Client: The target is the transcriptional antiterminator Rof from Piscirickettsiaceae: MPIACSLYDQIEIAIMRQTLVRLRFDADQPDYCGRLRDVFAQNGQEFVITQAGDTLSLQSLSAIERINPLPSEPDKGLG

The starting antibody Fv, numbered sequentially along its heavy (HC) and light (LC) chains, is: VH: EVQLVQSGPELKKPGASVKVSCKASGYTFPVRVTNWVRQAPGQGLEWMGWIDTDTGETTYADDFKGRFVFSLDTSVSTAYLQISSLKAEDTAVYYCERRYGTSNWGQGTLVTVSS VL: DIQVTQSPSSLSASVGDRVTITCITSTDILNNLNWYQQKPGKVPKLLISGASYLQPGVPSRFSGSGSGTDFTLTISSLQPEDVATYYCLQKWGTKPTFGQGTKVEIK

In silico complex, binder last:
């Protein structure tokens, strides 16, 4: 089942702004904490590519939350 | 099951070039990134970089900027590592690897550079 | 680049011993650390992702802990088939880095 449009929109904004996020999942899938490189859909399923090159399924995504940048990381945001 | 099948071992002289292939076979998932990893004999694993198999975009580790080039042939689901101006210290096993919930590795390609 | 210091570089233990391997990163990477096992002559195998998430099919004697900069792989009761070199991989940012490895042997 596709994720909610509002969650998908938040992911797209987080990618565009290079926001440091926590992705929370309902299933037995660990949270992802980091930046996102891209989001895409294929065969009715949605996925992200993490900054480090992992592909993650968004099928059980329940929330996206902004987290504060770590002290050693520059702010990359477009805003 | 998705498999990564790499080309066979290579014996080269210094100054030559080599092209290692990594073919994805079986059911195709939307896994976009292929990593390349080096392991010199008796040594540890070194991440070399990765390529986005949809866009062709590359990222290289600092030590691998220059003589090491990643490329694709999407018509045959194959990623390539090309090494130019081979040096003796390039002797290593070269792996391709993809991550999607788990980590899938090719069988490795031994490149030996010897005069 | 994020540096990873893995220790010890090697260890020798008896069957049934508790084995602990550590990785320390130069910066906070939250939970972005994988553990791999490489048996002699074999390709690496992912054991643990996200610092503590045990991969399917991996024996429960393996566990991972830590977050931030200090991470530990534990083998609760070492078995003969666990003879291998173990690597951590930090995957914060765009440029992952492996630890230098820990060779585990049976004495």
């Amino acid at each position: 089942m596709p994720i909610a449009c509002s969650l998908y929109d938040q992911i797209e904004i987080a990618i565009m702004r290079q926001t440091l996020v926590r992705l929370r999942f309902d299933a037995d899938q660990p949270d992802y904490c980091g930046r996102l490189r891209d989001v895409f859909a294929q065969n009715g399923q949605e996925f992200v590519i993490t900054q480090a090159g992992d592909t993650l399924s968004l099928q059980s995504l329940s929330a996206i939350e902004r987290i504060n940048p770590l002290p050693s990381e520059p702010d990359k945001g477009l805003g | 099951e998705v498999q990564l099948v790499q080309s066979g071992p290579e014996l080269k002289k210094p100054g030559a070039s080599v092209k290692v292939s990594c073919k994805a076979s079986g059911y195709t998932f939307p896994v976009r990134v292929t990593n390349w990893v080096r392991q010199a004999p008796g040594q540890g694993l070194e991440w070399m970089g990765w390529i986005d198999t949809d866009t062709g975009e590359t990222t290289y580790a600092d030590d691998f900027k220059g003589r090491f080039v990643f490329s694709l042939d999407t018509s045959v689901s194959t990623a390539y590592l090309q090494i130019s101006s081979l040096k003796a210290e390039d002797t290593a096993v070269y792996y391709c690897e993809r991550r999607y919930g788990t980590s899938n590795w090719g069988q490795g390609t031994l490149v030996t550079v010897s005069s | 680049d994020i540096q990873v210091t893995q220790s010890p570089s090697s260890l020798s233990a008896s069957v049934g011993d508790r084995v602990t391997i550590t990785c320390i990163t130069s910066t906070d990477i939250l939970n972005n650390l994988n553990w791999y096992q490489q048996k002699p002559g074999k390709v690496p195998k992912l054991l643990i992702s996200g610092a503590s998430y045990l991969q399917p099919g991996v024996p429960s004697r393996f566990s991972g802990s830590g977050s931030g900069t200090d991470f530990t792989l534990t083998i609760s009761s070492l078995q003969p088939e666990d003879v291998a070199t173990y690597y951590c991989l930090q995957k914060w940012g765009t440029k992952p880095t492996f630890g230098q490895g820990t060779k585990v042997e049976i004495k």

Consultant: Every structure and every verdict on binding here is computed rather than measured.

Client: In CDR-H1, HC R32 forms a salt bridge with target D38 and lies against F40 and I49. Would the HC R32N mutant hurt the binder's grip?

Consultant: Yes, predicted binding weakens greatly, and no reliable pose emerges. Short, neutral asparagine probably replaces neither arginine's charge nor its reach across those hydrophobic residues.

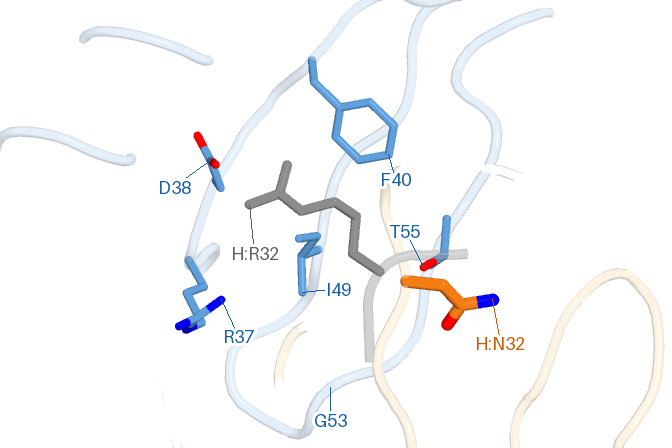
HC R32N overlaid on the earlier pose, with the old side chain gray, the new one orange, and target R37, D38, F40 and I49 blue. These views use one predicted model apiece and draw its polar contacts as dashes; the description keeps to bonds found in a majority of the models.

Client: HC D52, in CDR-H2, pairs with target R37. How would you characterise the impact of HC D52K on the bound state?

Consultant: The modelled bound state is strongly destabilised, with no clear placement of the binder. Reversing the charge likely turns attraction to R37 into repulsion.

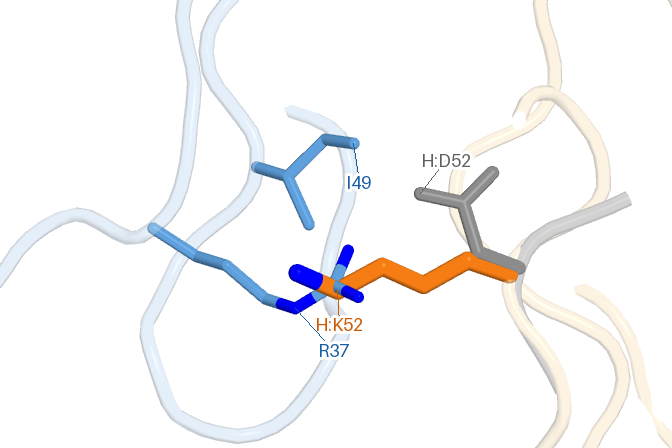
HC D52K overlaid on the earlier pose, beside target R37 and I49.

Client: LC L30, in CDR-L1, rests against target C33 and L70. Would LC L30I outcompete the starting design?

Consultant: Yes, it is predicted to, and it becomes the best design so far. Isoleucine keeps both partners, while LC Y53 gains packing against target D28. The differently branched side chain may settle the light chain more snugly while preserving the hydrophobic contact.

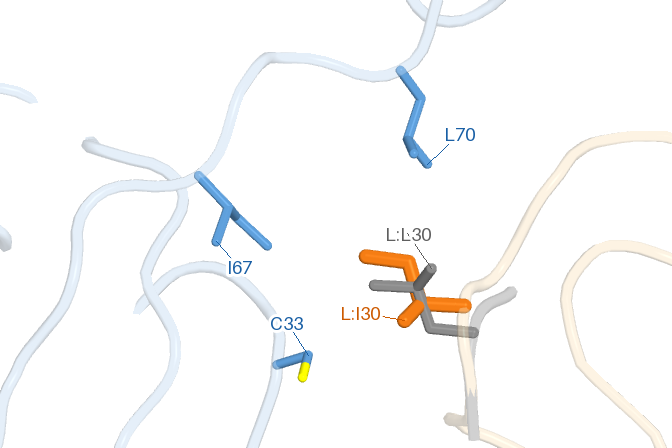
LC L30I with target C33, I67 and L70.

Client: Building on that, HC P30T/R32I changes the CDR-H1 proline touching target F40, Q42 and F47, and the arginine bridging to D38. Could it give a tighter hold?

Consultant: No, a much looser hold is predicted, without a dependable pose. Losing the salt bridge or proline's rigid fit against the aromatic rings could be responsible; this mutant cannot separate them.

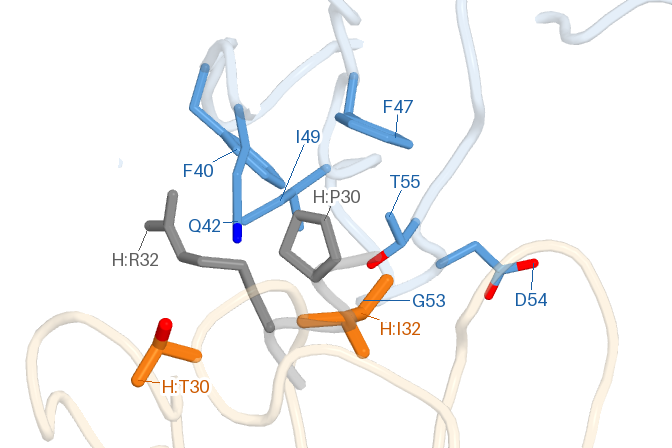
HC P30T/R32I overlaid on the earlier pose, near target F40, Q42, F47 and I49.

Client: Nearby, HC F29 leans on target F47. Is HC F29S expected to increase affinity?

Consultant: No; little change is expected, so it is not kept. Serine just grazes target Q42, and packing is lost between HC P30 and Q42 and between LC Y53 and target D28. The aromatic contact appears dispensable.

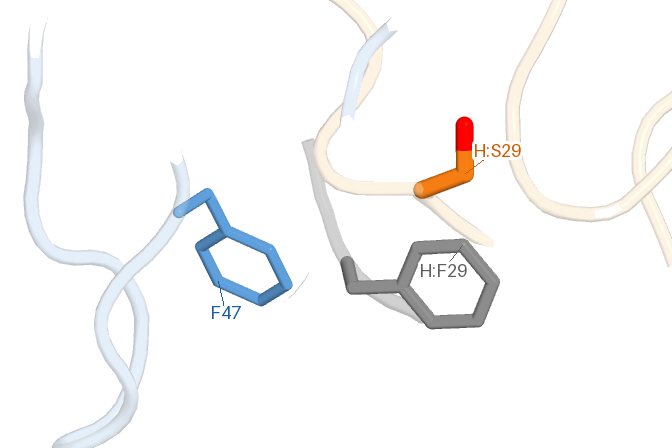
HC F29S with target F47.

Client: In CDR-H3, HC R99 packs and forms a salt bridge with target D54, hydrogen-bonds to the A52 backbone, and pairs backbone to backbone with T55. Does HC R99A weaken the interaction?

Consultant: Yes, it weakens the predicted interaction. Alanine only brushes D54 and T55, presumably lacking the length and charge for that polar network. A new contact between HC W50 and target G53 does not compensate.

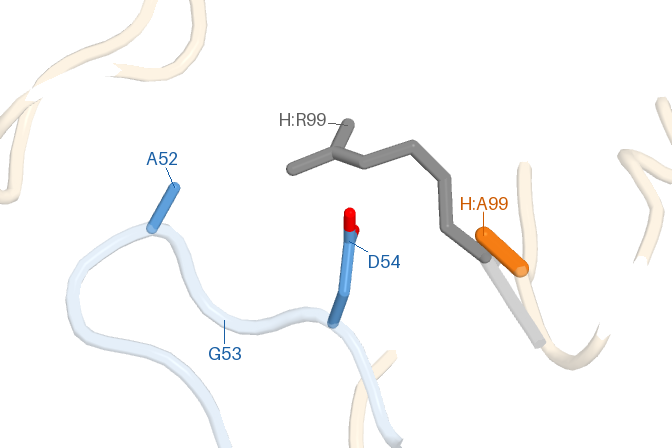
HC R99A with target A52, G53 and D54.

Client: HC R32 meets target D38, F40 and I49, but also sits near the similarly charged R37. Would HC R32G hurt the grip?

Consultant: Yes, computed binding is far weaker, and the pose is uncertain. Any relief from repulsion seems outweighed by losing the side chain, and glycine may also loosen the loop.

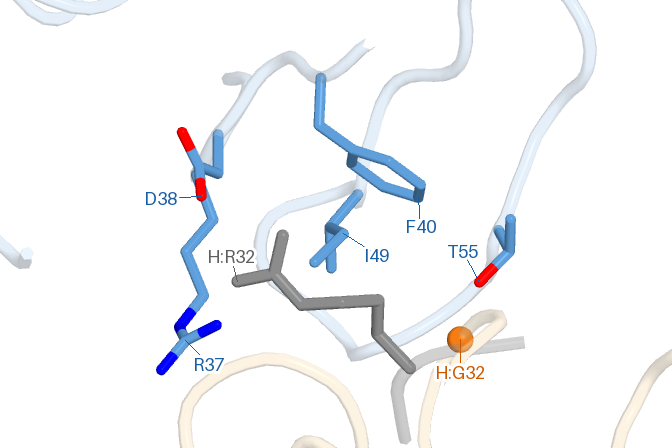
HC R32G overlaid on the earlier pose, near target R37, D38, F40 and I49.

Client: LC W92, in CDR-L3, covers target L20, G34, L70 and E73. How does LC W92N affect the bound state?

Consultant: It is heavily destabilised in the prediction. Asparagine makes no lasting contact, and LC I30 trades target L70 for L20. This largely nonpolar patch probably needs tryptophan's broad surface.

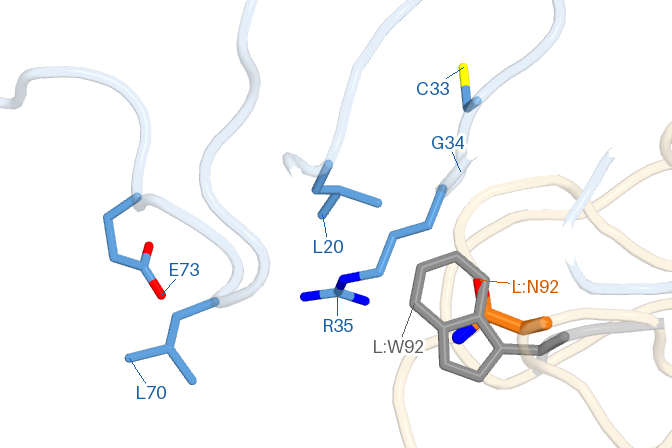
LC W92N with target L20, G34, L70 and E73.

Client: HC R32K/R99Y replaces the arginines paired with target D38 and D54. Would it outcompete the best design so far?

Consultant: No, it is predicted to lose by a wide margin. Lysine retains D38 and I49 but loses F40. Tyrosine keeps the D54 packing and T55 backbone bond, but not the salt bridge or A52 bond. HC F29 also leaves target F47. Either substitution, or both, could account for the drop.

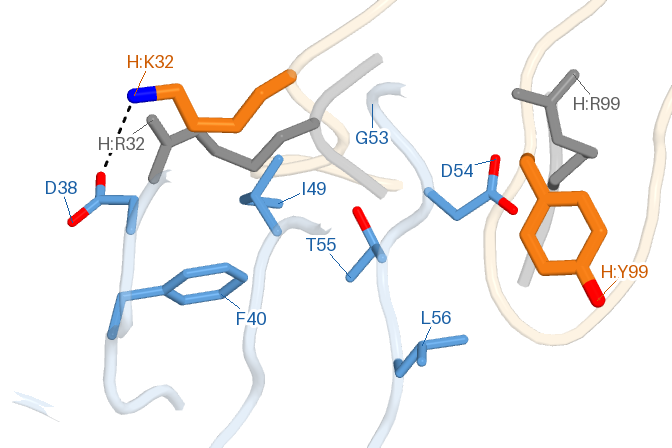
HC R32K/R99Y with target D38, F40, I49, D54 and T55.

Client: Could HC R32Y, putting a ring where arginine meets target D38, F40 and I49, tighten the hold?

Consultant: No, the modelled hold is far looser, with no trustworthy pose. A ring might suit F40, but tyrosine is stiffer than arginine and cannot form the salt bridge, which probably matters more.

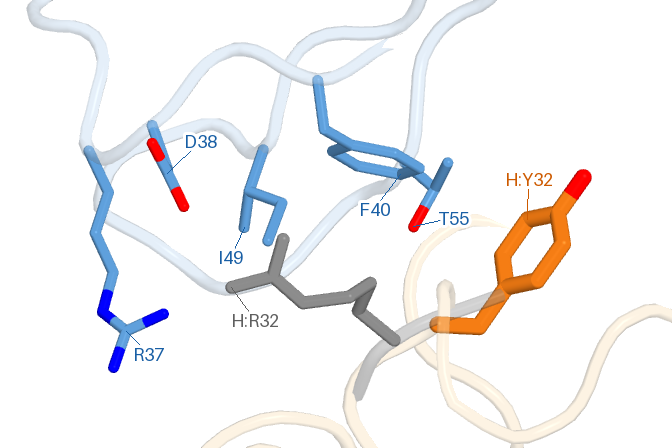
HC R32Y overlaid on the earlier pose, beside target D38, F40 and I49.

Client: HC D52E/LC W92Y alters the aspartate paired with target R37 and the tryptophan over L20, G34, L70 and E73. Is affinity expected to increase?

Consultant: No; a large decrease is expected, and the binder cannot be placed with confidence. Charge and aromatic character are conserved, so exact size may matter at one or both positions.

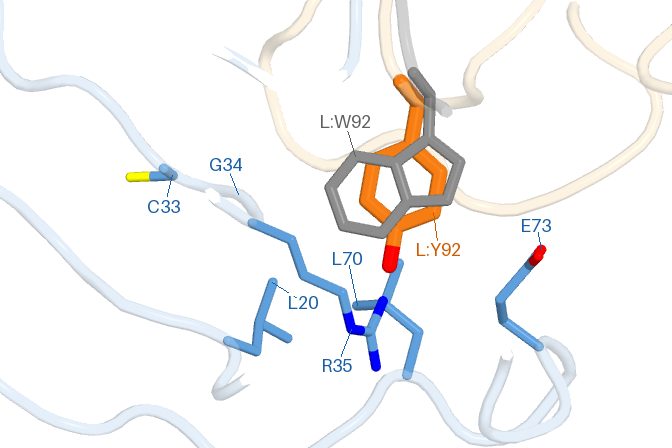
LC W92Y overlaid on the earlier pose, near target L20, G34, L70 and E73.

Client: In CDR-L2, LC Y53 lies against target D28 and P30 and hydrogen-bonds to that aspartate's side chain and backbone. Does LC Y53G weaken the interaction?

Consultant: No, the predicted interaction is essentially unaffected, and the best design so far stands. Glycine keeps only a faint touch on target P30, suggesting that tyrosine's bonds add little overall, perhaps because water can replace them.

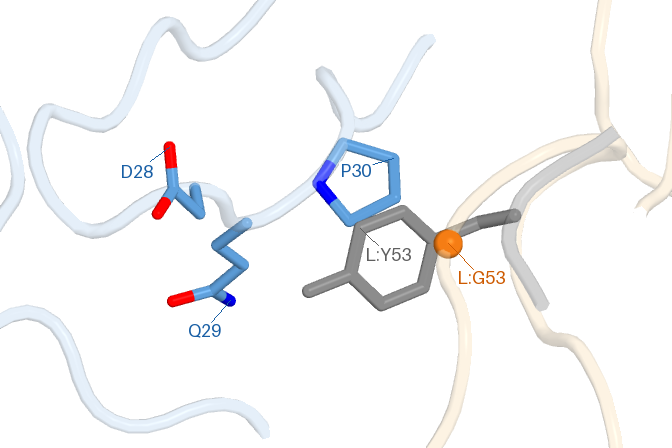
LC Y53G with target D28, Q29 and P30.

Client: HC Y100, in CDR-H3, contacts target F47, T55 and S57, while LC G93, in CDR-L3, shares a backbone hydrogen bond with target A52. Would HC Y100N/LC G93M hurt the grip?

Consultant: No, binding is expected to hold steady, and neither substitution is carried forward. Asparagine merely skims T55, and methionine Q51 and A52. The old contacts seem expendable, unless opposing effects cancel.

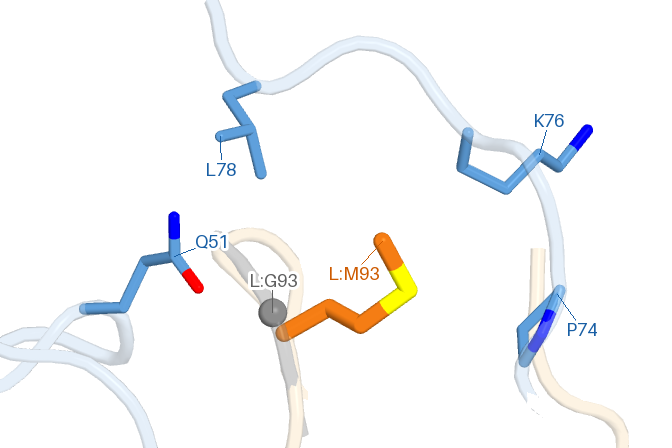
LC G93M with target Q51, P74, K76 and L78.

Client: HC R32G/LC P96E removes the arginine at target D38, F40 and I49, plus a CDR-L3 proline that scarcely reaches target A52. What is the impact on the bound state?

Consultant: The computed complex is severely destabilised, with no convincing pose. HC R32G does that alone, so this says little about LC P96E.

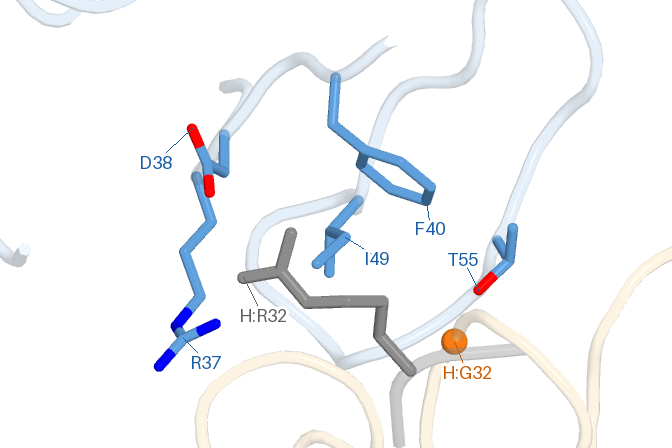
HC R32G overlaid on the earlier pose, among target R37, D38, F40 and I49.

Client: The binder's own LC D28, in CDR-L1, touches target L70. Would LC D28S outcompete the best design so far?

Consultant: No, it is predicted to lose heavily. Serine hardly reaches L70, and LC Y53 loses its bond to the backbone of target D28. These small changes do not explain so large a drop.

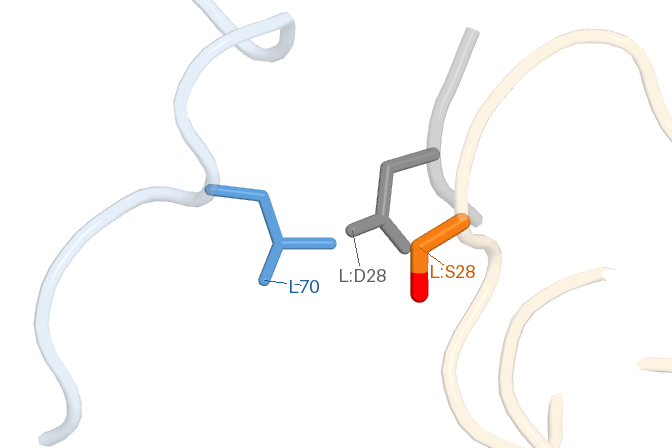
LC D28S with target L70.

Client: In CDR-L3, LC K91 lies against target D54 in a salt bridge, and LC G93 bonds to the target A52 backbone. Could LC K91L/G93D give a tighter hold?

Consultant: Yes, a tighter hold is predicted, making this the best design so far. Leucine nestles against A52, while aspartate lightly touches Q51 and A52. LC D28 loses its packing with target L70, and LC W92 with target G34. Leucine may be easier to bury than lysine, with HC R99 still satisfying D54, but the contacts do not clearly explain the gain, and neither substitution can take sole credit.

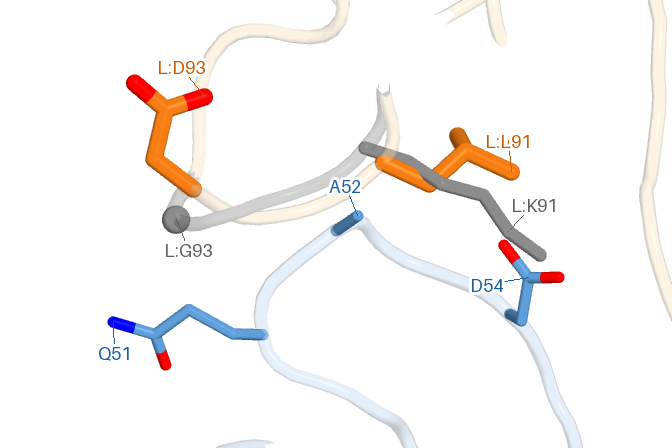
LC K91L/G93D with target Q51, A52 and D54.

Client: In that design, LC Y53 bonds to the backbone of target D28 and rests on target P30. Is LC Y53A expected to increase affinity?

Consultant: No; no real change is expected, so tyrosine stays. Alanine still contacts target P30 but loses the hydrogen bond. As with glycine, the ring seems unnecessary.

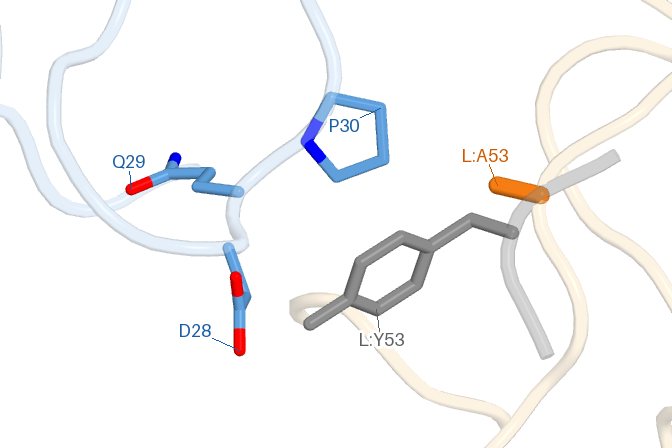
LC Y53A with target D28, Q29 and P30.

Client: Which design is best overall?

Consultant: The one carrying LC L30I/K91L/G93D, which has a confidently modelled interface and is predicted to bind far better than the start: VH: EVQLVQSGPELKKPGASVKVSCKASGYTFPVRVTNWVRQAPGQGLEWMGWIDTDTGETTYADDFKGRFVFSLDTSVSTAYLQISSLKAEDTAVYYCERRYGTSNWGQGTLVTVSS VL: DIQVTQSPSSLSASVGDRVTITCITSTDIINNLNWYQQKPGKVPKLLISGASYLQPGVPSRFSGSGSGTDFTLTISSLQPEDVATYYCLQLWDTKPTFGQGTKVEIK

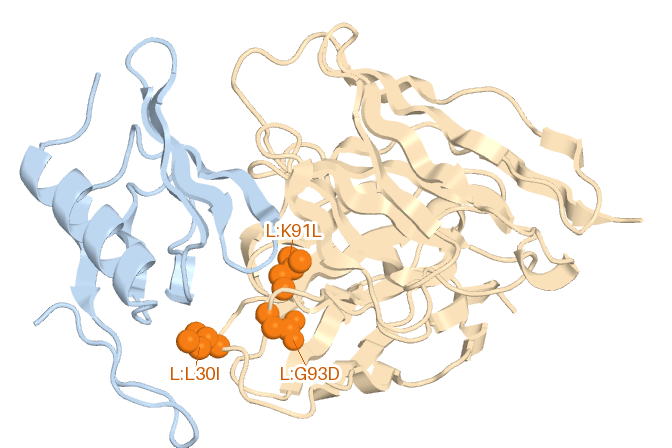
The whole final complex, target pale blue and binder pale orange, with the LC L30I/K91L/G93D side chains as orange spheres.

Client: What does this target want from a binder?

Consultant: The predictions favor matched charges on the heavy chain: arginine at HC 32 to reach target D38 while covering F40 and I49, and arginine at HC 99 for target D54 and the neighboring backbone. They also favor aspartate at HC 52 near target R37, although in the final complex the salt bridge to R37 comes from HC E57.

On the light chain, they favor hydrophobic fit: isoleucine at LC 30 against target C33, tryptophan at LC 92 against target L20, and leucine at LC 91 against target A52, accompanied by aspartate at LC 93. LC D28 is worth keeping, for unclear reasons.

HC F29 and LC Y53 appear tolerant of smaller side chains, as perhaps does HC Y100. The predictions argue against replacing HC R32, trimming HC R99, putting a positive charge at HC 52, or exchanging LC W92 for a small polar residue.